# Substitutions in a minibinder against a DUF1257 protein

The starting design was a 73-residue minibinder built largely from strands and loops. It had no reliably predicted position on its target, a DUF1257 domain-containing protein from Actinomycetes. All structures and binding effects described here are computational predictions, not measurements.

Target sequence: MSHFTRVRTKLMDEMTIREALTRMGYTVMLANDGVFGWQGRRAEAAFKVRPSKTRFEIGFVPEPRSGYSIVADWWGVAVVKQEVFTQQLTREYAYVATVATLTAKGFEVQEQVIEDSGEIRMVLRRQVGV

Starting binder sequence: ELTFRQKKNLTADDFDLGRLALLKDADGEIFLGVLFADEDDNPFIVVAKEDGDFETVYLSENPDARVFVEEEE

In silico complex, binder last:
Amino acid sequence: MSHFTRVRTKLMDEMTIREALTRMGYTVMLANDGVFGWQGRRAEAAFKVRPSKTRFEIGFVPEPRSGYSIVADWWGVAVVKQEVFTQQLTREYAYVATVATLTAKGFEVQEQVIEDSGEIRMVLRRQVGV
Amino acid sequence: ELTFRQKKNLTADDFDLGRLALLKDADGEIFLGVLFADEDDNPFIVVAKEDGDFETVYLSENPDARVFVEEEE
Repeated sequence: MSHFTRVRTKLMDEMTIREALTRMGYTVMLANDGVFGWQGRRAEAAFKVRPSKTRFEIGFVPEPRSGYSIVADWWGVAVVKQEVFTQQLTREYAYVATVATLTAKGFEVQEQVIEDSGEIRMVLRRQVGV
Repeated sequence: ELTFRQKKNLTADDFDLGRLALLKDADGEIFLGVLFADEDDNPFIVVAKEDGDFETVYLSENPDARVFVEEEE
């Protein structure tokens, strides 16, 4: 039975998603011809990947003011489980986003302050010349 | 200059934006990272290590670690 599922993620940035997919070994393609599913059905998406050794595709749809959704007919894809793919993508996305954020900032911890309430506050300062 | 405060109980608002955070491990080492949640709302942080490696740390698996979240103005 051809049945596309659409699962919302918290992954906000397209370029970070594309890099994460590339790190997972996929080639990112435009989804102009849709996302291929069971019985020749196609779903709309902005971009897609196709796991090796299958015809079935995994698509990515931007949501208004929200993270991307993953659209696929997981019965057809079969070679990759939805849960495994999504967890792996989330980890790779976090990695790529973190590297990009930290590489651009060059911070060093300057001080640790214990306030009268007992709360701890830490101060970072961007290092000159990094 | 960025200021971070310790937060013992993370909420959904802490995860939805991929927040800049600090992790202080059980040995007192401080790592800069970015805070995330997986699809089951399990919090984790990806931190930069000394060797240039990055590590994914799930807070549920590291109860002695402390997280400091970036303060908003």

At each step, a script made substitutions in the best design so far, and the result was compared with that design. Residues belong to the binder unless identified as the target's.

## Step 1: Lys24Met/Val46His

Carrying Lys24Met/Val46His, the binder was predicted to bind worse than the starting design. Strand 2 lost a positive charge and strand 4 gained a polar ring. Neither design had a dependable placement, so contacts could not explain the decline.

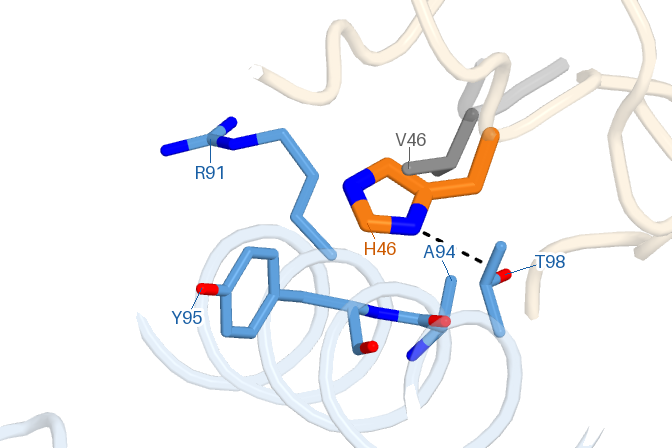
Val46His near target Arg91, Ala94, Tyr95 and Thr98, with the old side chain gray, the new one orange and target residues blue. Here and below, any dashes link polar atoms that lie close in one sampled model; some don't hold up in repeat predictions, and the text doesn't count them.

## Step 2: Val34Ala/Glu39Asp

Our model suggested that Val34Ala/Glu39Asp hindered recognition of the target. Both side chains became smaller, one in strand 3 and one in a loop. The placement remained uncertain, leaving no contacts to interpret.

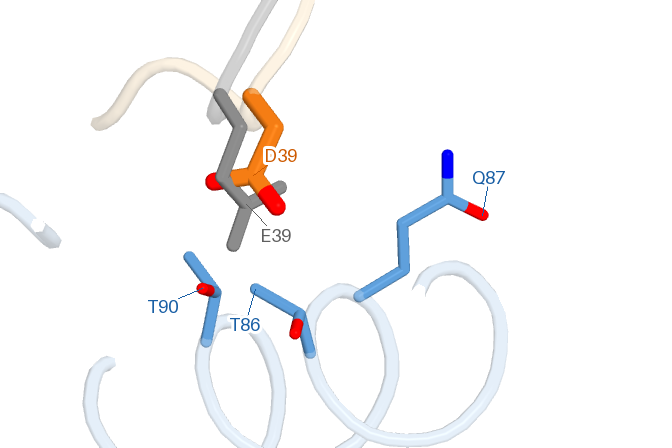
Glu39Asp near target Thr86, Gln87 and Thr90.

## Step 3: Ile30Phe/Ala48Leu

The computed outcome of Ile30Phe/Ala48Leu was roughly flat for binding. Extra hydrophobic bulk in strands 3 and 4 did not settle the binder on the target, and the pair was dropped.

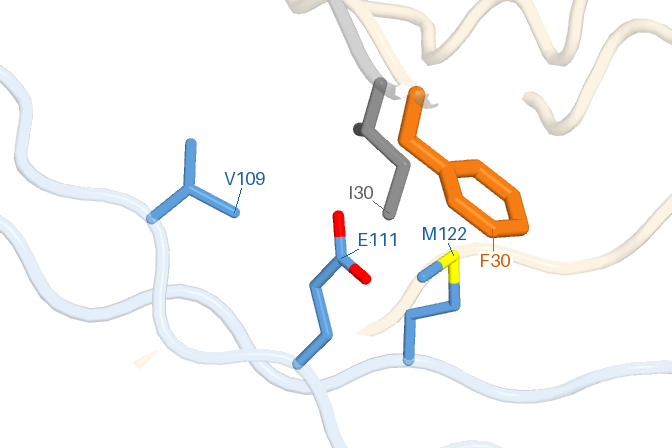
Ile30Phe near target Val109, Glu111 and Met122.

## Step 4: Thr3Tyr/Ile30Val

With Thr3Tyr/Ile30Val, the binder was predicted to bind much like the starting design. A placement did emerge, with Tyr3 in strand 1 against target Arg121 and Val123, and Val30 against target Met122. These contacts brought no clear gain, so the starting design remained the best so far.

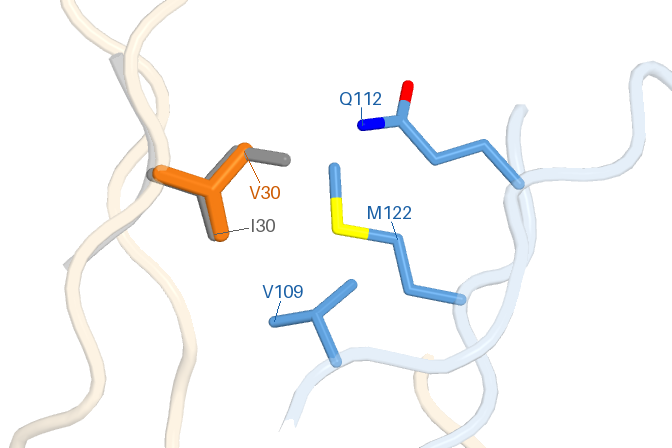
Ile30Val near target Val109, Gln112 and Met122.

## Step 5: Leu32Ile/Val34Gln

Our model suggested that Leu32Ile/Val34Gln enhanced recognition, and both substitutions were kept. The binder now had a credible placement. In strand 3, Gln34 hydrogen-bonded to Thr98 on a target helix and rested against that residue and target Thr101, while Ile32 only grazed target Leu102 and Leu124.

Glutamine's amide can pair with a threonine hydroxyl, which valine's side chain cannot do. That may have helped position the binder, although the two substitutions were not tested separately.

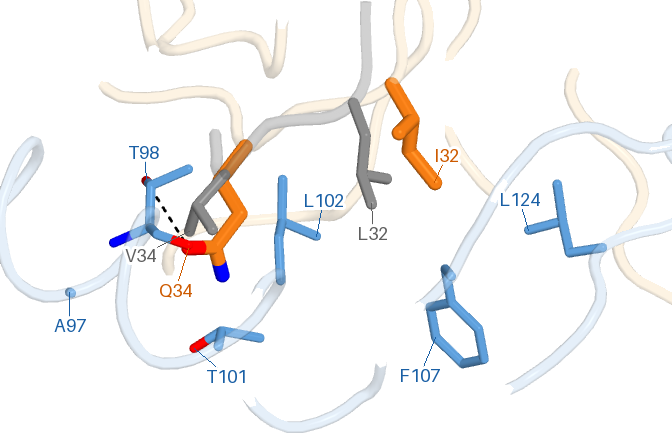
Leu32Ile/Val34Gln near target Ala97, Thr98, Thr101, Leu102, Phe107 and Leu124.

## Step 6: Leu2Asn/Phe54Tyr

Leu2Asn/Phe54Tyr left computed binding about the same and was not kept. In strand 5, Tyr54 covered target Tyr95, Thr98, Val99 and Leu102, as phenylalanine had.

Strand 1 changed more. Leu2 had leaned on target Leu124 and made a backbone hydrogen bond to target Met122, whereas Asn2 touched target Phe107 and bonded to the backbone of target Leu124. Phe4 lost its backbone bond to target Ile120, Glu1 lost a salt bridge to target Arg121, and Arg5 gained one to target Glu115. The strand seems to have slid along the target, with gains offsetting losses.

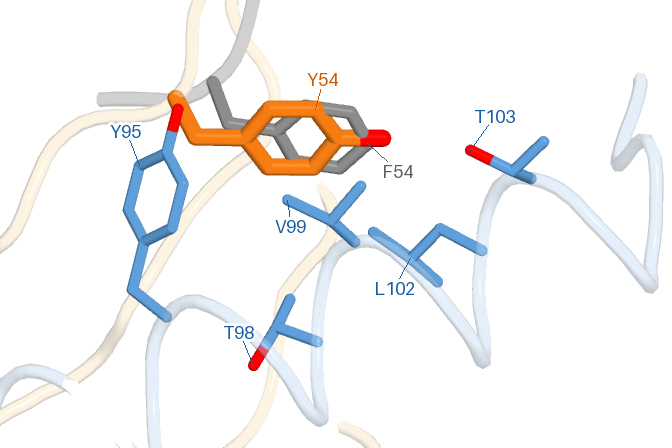
Phe54Tyr near target Tyr95, Thr98, Val99, Leu102 and Thr103.

## Step 7: Leu22Met/Gln34Glu

Carrying Leu22Met/Gln34Glu, the binder was predicted to bind far worse than the best design so far. It could no longer be placed reliably. Leu22, in strand 2, had nestled against target Ile120 and Met122, and methionine is a more flexible filler for that space. Glutamate kept the shape of Gln34 but exchanged its hydrogen-bond donor for a charge that is costly to bury. Either could have been responsible.

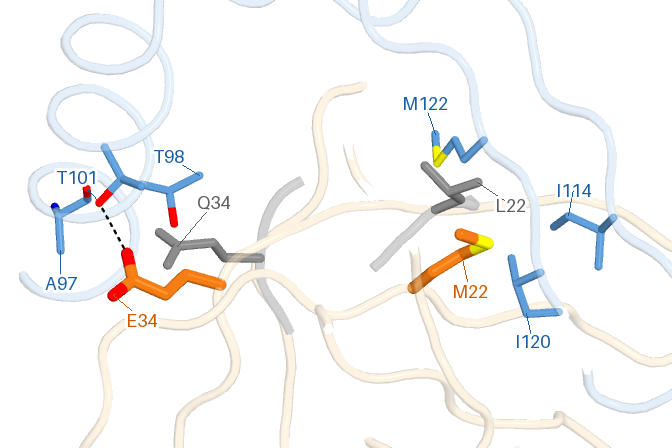
Leu22Met/Gln34Glu near target Ala97, Thr98, Thr101, Ile114, Ile120 and Met122.

## Step 8: Gln34Met/Phe36Glu

Our model suggested that Gln34Met/Phe36Glu severely hindered recognition. The placement again became uncertain. Methionine lacked the amide that had bonded to target Thr98, and glutamate put a charge where Phe36, also in strand 3, had covered the nonpolar target Ala94. Both plausibly weakened the modelled hold on the helix.

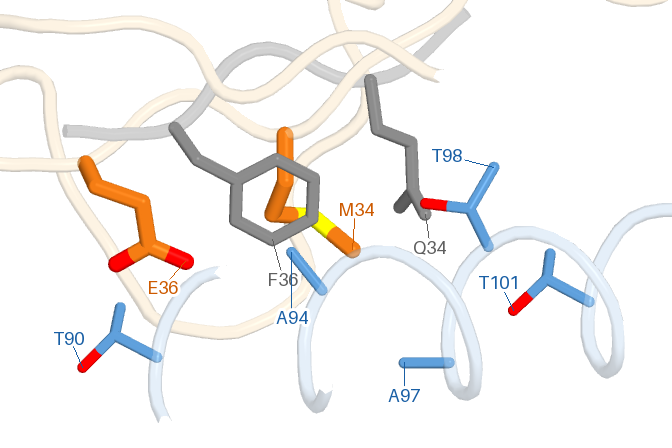
Gln34Met/Phe36Glu near target Thr90, Ala94, Ala97, Thr98 and Thr101.

## Step 9: Asp16Gly/Leu22Phe

The computed outcome of Asp16Gly/Leu22Phe was negative for binding. No trustworthy placement remained. Asp16 had made no persistent target contact, though glycine could have loosened its loop. Phenylalanine may have been too bulky for leucine's place beside target Ile120 and Met122.

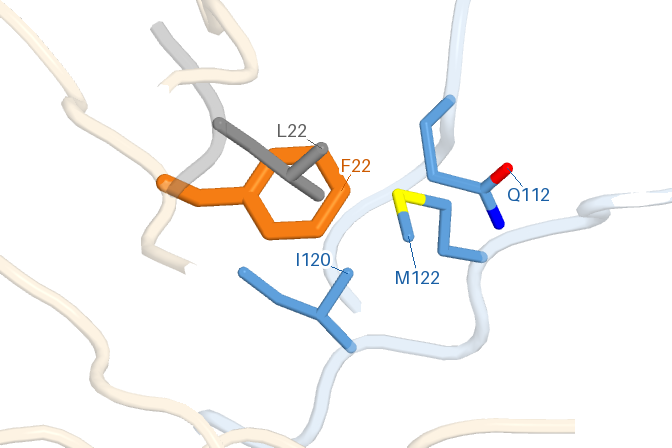
Leu22Phe near target Gln112, Ile120 and Met122.

## Step 10: Phe4Leu/Arg5Phe

With Phe4Leu/Arg5Phe, the binder was expected to bind worse than the best design so far. Its position became unresolved. In strand 1, Phe4 had lain against target Met122 and bonded to the backbone of target Ile120, while Arg5 had formed a salt bridge with target Glu119. Shrinking a hydrophobic side chain and removing a charge pair together may have undermined this edge of the interface.

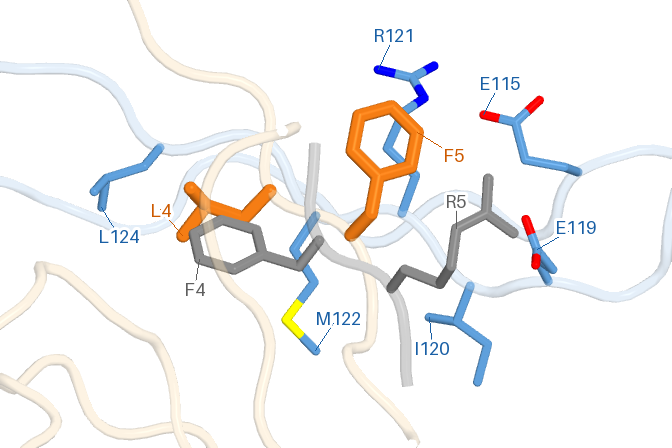
Phe4Leu/Arg5Phe near target Glu115, Glu119, Ile120, Arg121, Met122 and Leu124.

## Step 11: Glu39Phe/Thr56Leu

Our model suggested that Glu39Phe/Thr56Leu improved recognition, and the pair was carried forward. From its loop, Glu39 had touched only target Thr86. Phe39 reached target Val7 and Gln87 as well, and its backbone hydrogen-bonded to the latter. In strand 5, Leu56 met target Arg91, where threonine had made no lasting contact.

Nearby, Asp38 came against target Gln87 and Asp40 hydrogen-bonded to it, while Thr3 gained contact with target Glu119. The larger hydrophobic side chains probably helped by extending the interface, since even arginine and glutamine offer nonpolar carbon chains to lie against.

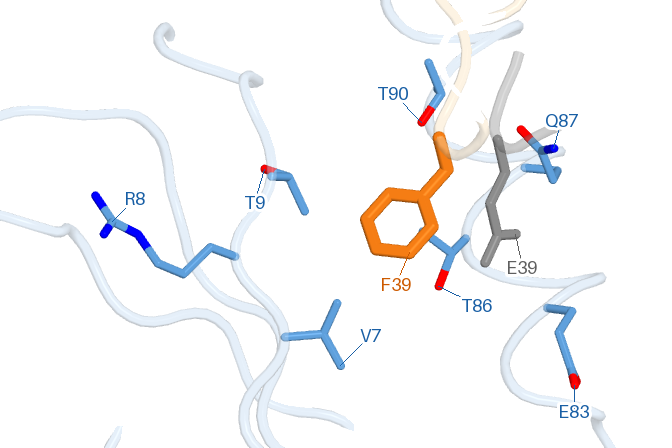
Glu39Phe near target Val7, Arg8, Thr9, Glu83, Thr86, Gln87 and Thr90.

## Step 12: Glu1Ser/Glu71Val

Glu1Ser/Glu71Val came out positive for computed binding, and both were kept. At the N-terminus, Ser1 retained glutamate's contact with target Val123 and added target Arg121. Glu71, in a loop near the other terminus, had sat close to the similarly charged target Glu119, whereas Val71 made no steady contact. Relief of that repulsion is a plausible contribution, because a substitution can help without making a contact of its own.

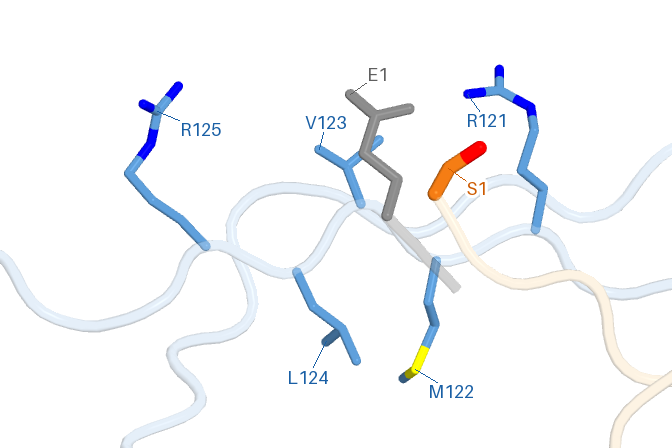
Glu1Ser near target Arg121, Met122, Val123, Leu124 and Arg125.

## Step 13: Thr3Leu/Ala48Lys

Carrying Thr3Leu/Ala48Lys, the binder was predicted to bind better than the best design so far, and replaced it. Thr3 had touched target Glu119, and the longer Leu3 spanned both that residue and target Arg121. Ala48 had brushed target Leu102, and Lys48 added only a faint contact with target Phe107.

Target Arg121 also gained a hydrogen bond from Ser1 and a salt bridge with Glu73. The improvement may therefore have come from a closer fit around that arginine.

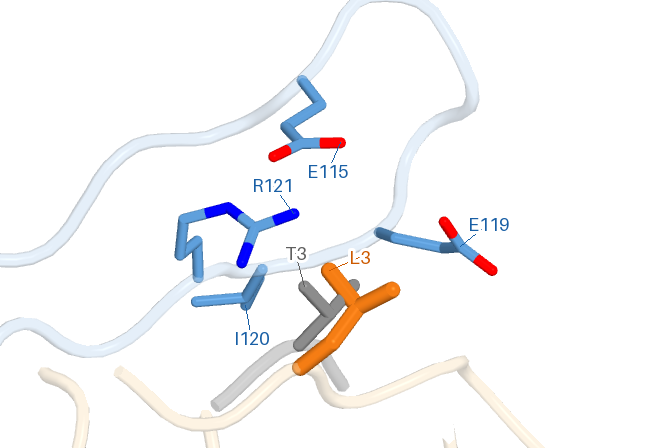
Thr3Leu near target Glu115, Glu119, Ile120 and Arg121.

## Step 14: Leu22Ala/Phe44Trp

Our model suggested that Leu22Ala/Phe44Trp greatly impaired recognition. Ala22 lost leucine's contact with target Ile120 and scarcely reached target Met122. In strand 4, Trp44 stayed on target Ala94 but traded phenylalanine's contact with target Arg91 for target Thr90.

Ile30 and Ile32 picked up hydrophobic contacts, but Phe39 and Asp40 lost their hydrogen bonds to target Gln87. A gap at one position and extra bulk at the other may have shifted the binder.

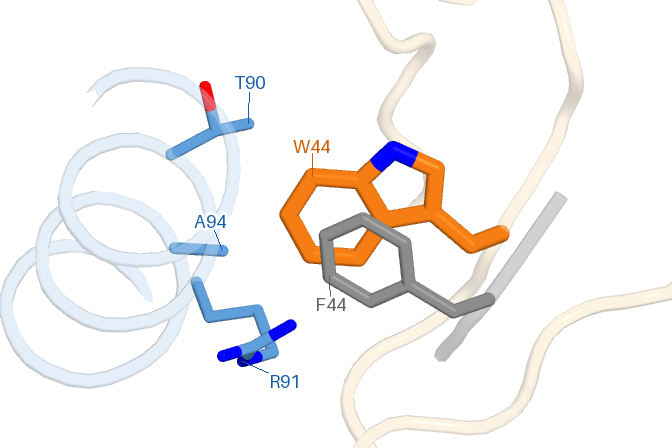
Phe44Trp near target Thr90, Arg91 and Ala94.

## Step 15: Phe4Leu/Asp38Leu

The computed outcome of Phe4Leu/Asp38Leu was strongly negative for binding. Leu4 preserved phenylalanine's contacts with target Ile120 and Met122. At the end of strand 3, however, Leu38 could not make aspartate's hydrogen bond to target Gln87 and lay against target Thr90 instead.

Phe39 also lost its bond to target Gln87, Ser1 its bond to target Arg121, and Ile30 its contact with target Gln112. Disrupted polar contacts were a likely cause, though the smaller Leu4 may have contributed.

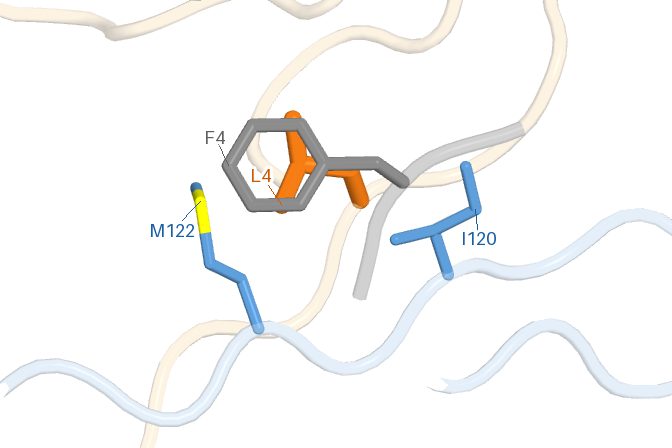
Phe4Leu near target Ile120 and Met122.

## Step 16: Phe4Trp/Lys48Leu

With Phe4Trp/Lys48Leu, the binder was predicted to bind worse than the best design so far. Trp4 kept the backbone bond to target Ile120, but its ring moved from target Met122 onto that isoleucine. Contact with target Leu124 passed from Leu2 to Ile32. Leu48, like lysine, only skimmed target Leu102 and Phe107. The larger ring may have disturbed strand 1, although an effect of the lost charge could not be excluded.

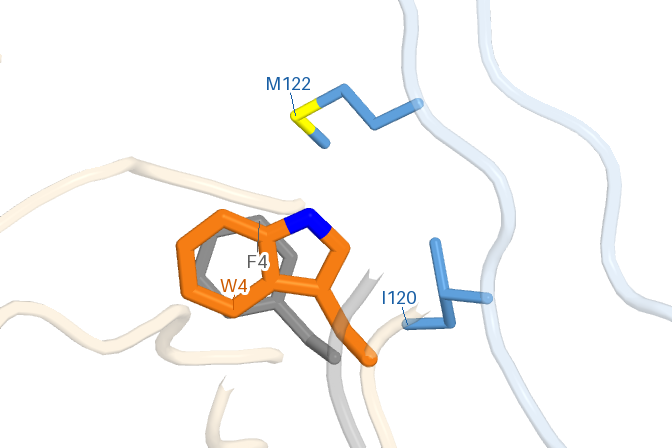
Phe4Trp near target Ile120 and Met122.

## Step 17: Leu17Phe/Ile32Leu

Our model suggested that Leu17Phe/Ile32Leu enhanced recognition, and both were kept. From its loop, Leu17 had reached only target Tyr93, while the broader Phe17 also met target Lys10, Leu11 and Thr90. Ile32 had grazed target Leu102 and Val109, whereas Leu32 sat firmly against target Leu102, Phe107 and Met122.

Leucine branches farther from the backbone than isoleucine and may have filled this patch better. Its return also hinted that Gln34 had been the more useful half of step 5, though the surroundings had since changed.

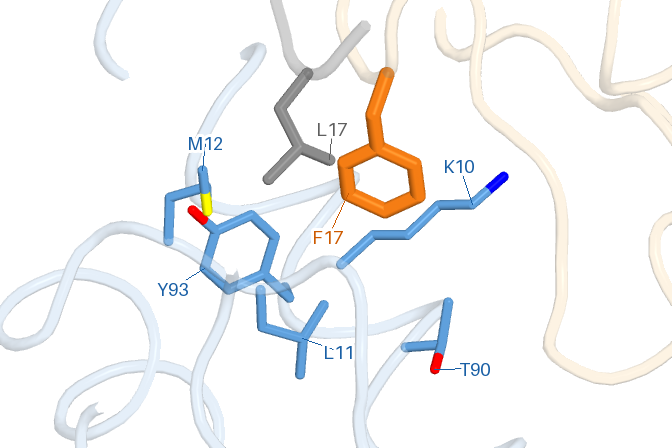
Leu17Phe near target Lys10, Leu11, Met12, Thr90 and Tyr93.

## The final design

Step 17 gave the best design overall, predicted to bind far better than the start and through a confidently modelled interface. It carried Glu1Ser/Thr3Leu/Leu17Phe/Val34Gln/Glu39Phe/Ala48Lys/Thr56Leu/Glu71Val.

Final binder sequence: SLLFRQKKNLTADDFDFGRLALLKDADGEIFLGQLFADFDDNPFIVVKKEDGDFELVYLSENPDARVFVEVEE

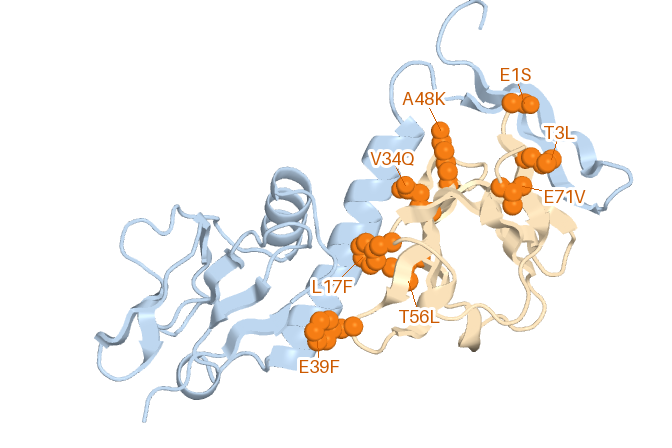
The whole final complex, with the target pale blue, the binder pale orange and side chains that differ from the start as orange spheres.

## What this target wants from a binder

The predictions favor a binder that pairs with a target strand while covering the neighboring helix. Because substitutions came in pairs, each preference is an inference.

Along the strand, Leu2 and Phe4 made backbone hydrogen bonds to target Met122 and Ile120. Phe4, Leu22 and Leu32 surrounded target Met122 with hydrophobic side chains, and Phe68 added cover on target Ile120. The strand's charged residues had polar partners, with Arg5 at target Glu119, and Ser1 and Glu73 at target Arg121, while Leu3 lay across both target residues.

Along the helix, the predictions favor aromatic or aliphatic side chains at binder positions 17, 36, 39, 44, 46, 54 and 56, with tyrosine apparently tolerated at 54. Among these belong hydrogen-bonding groups: Gln34 for target Thr98, Asp38 and Asp40 for target Gln87, and Tyr58 for target Arg91.

The predictions argue against resizing Phe4 or replacing Leu22, since every variant that did so fared worse. They also suggest avoiding extra bulk at position 44, charge at 34 or 36, nonpolar replacements for Arg5, Gln34 or Asp38, and an acidic side chain near target Glu119.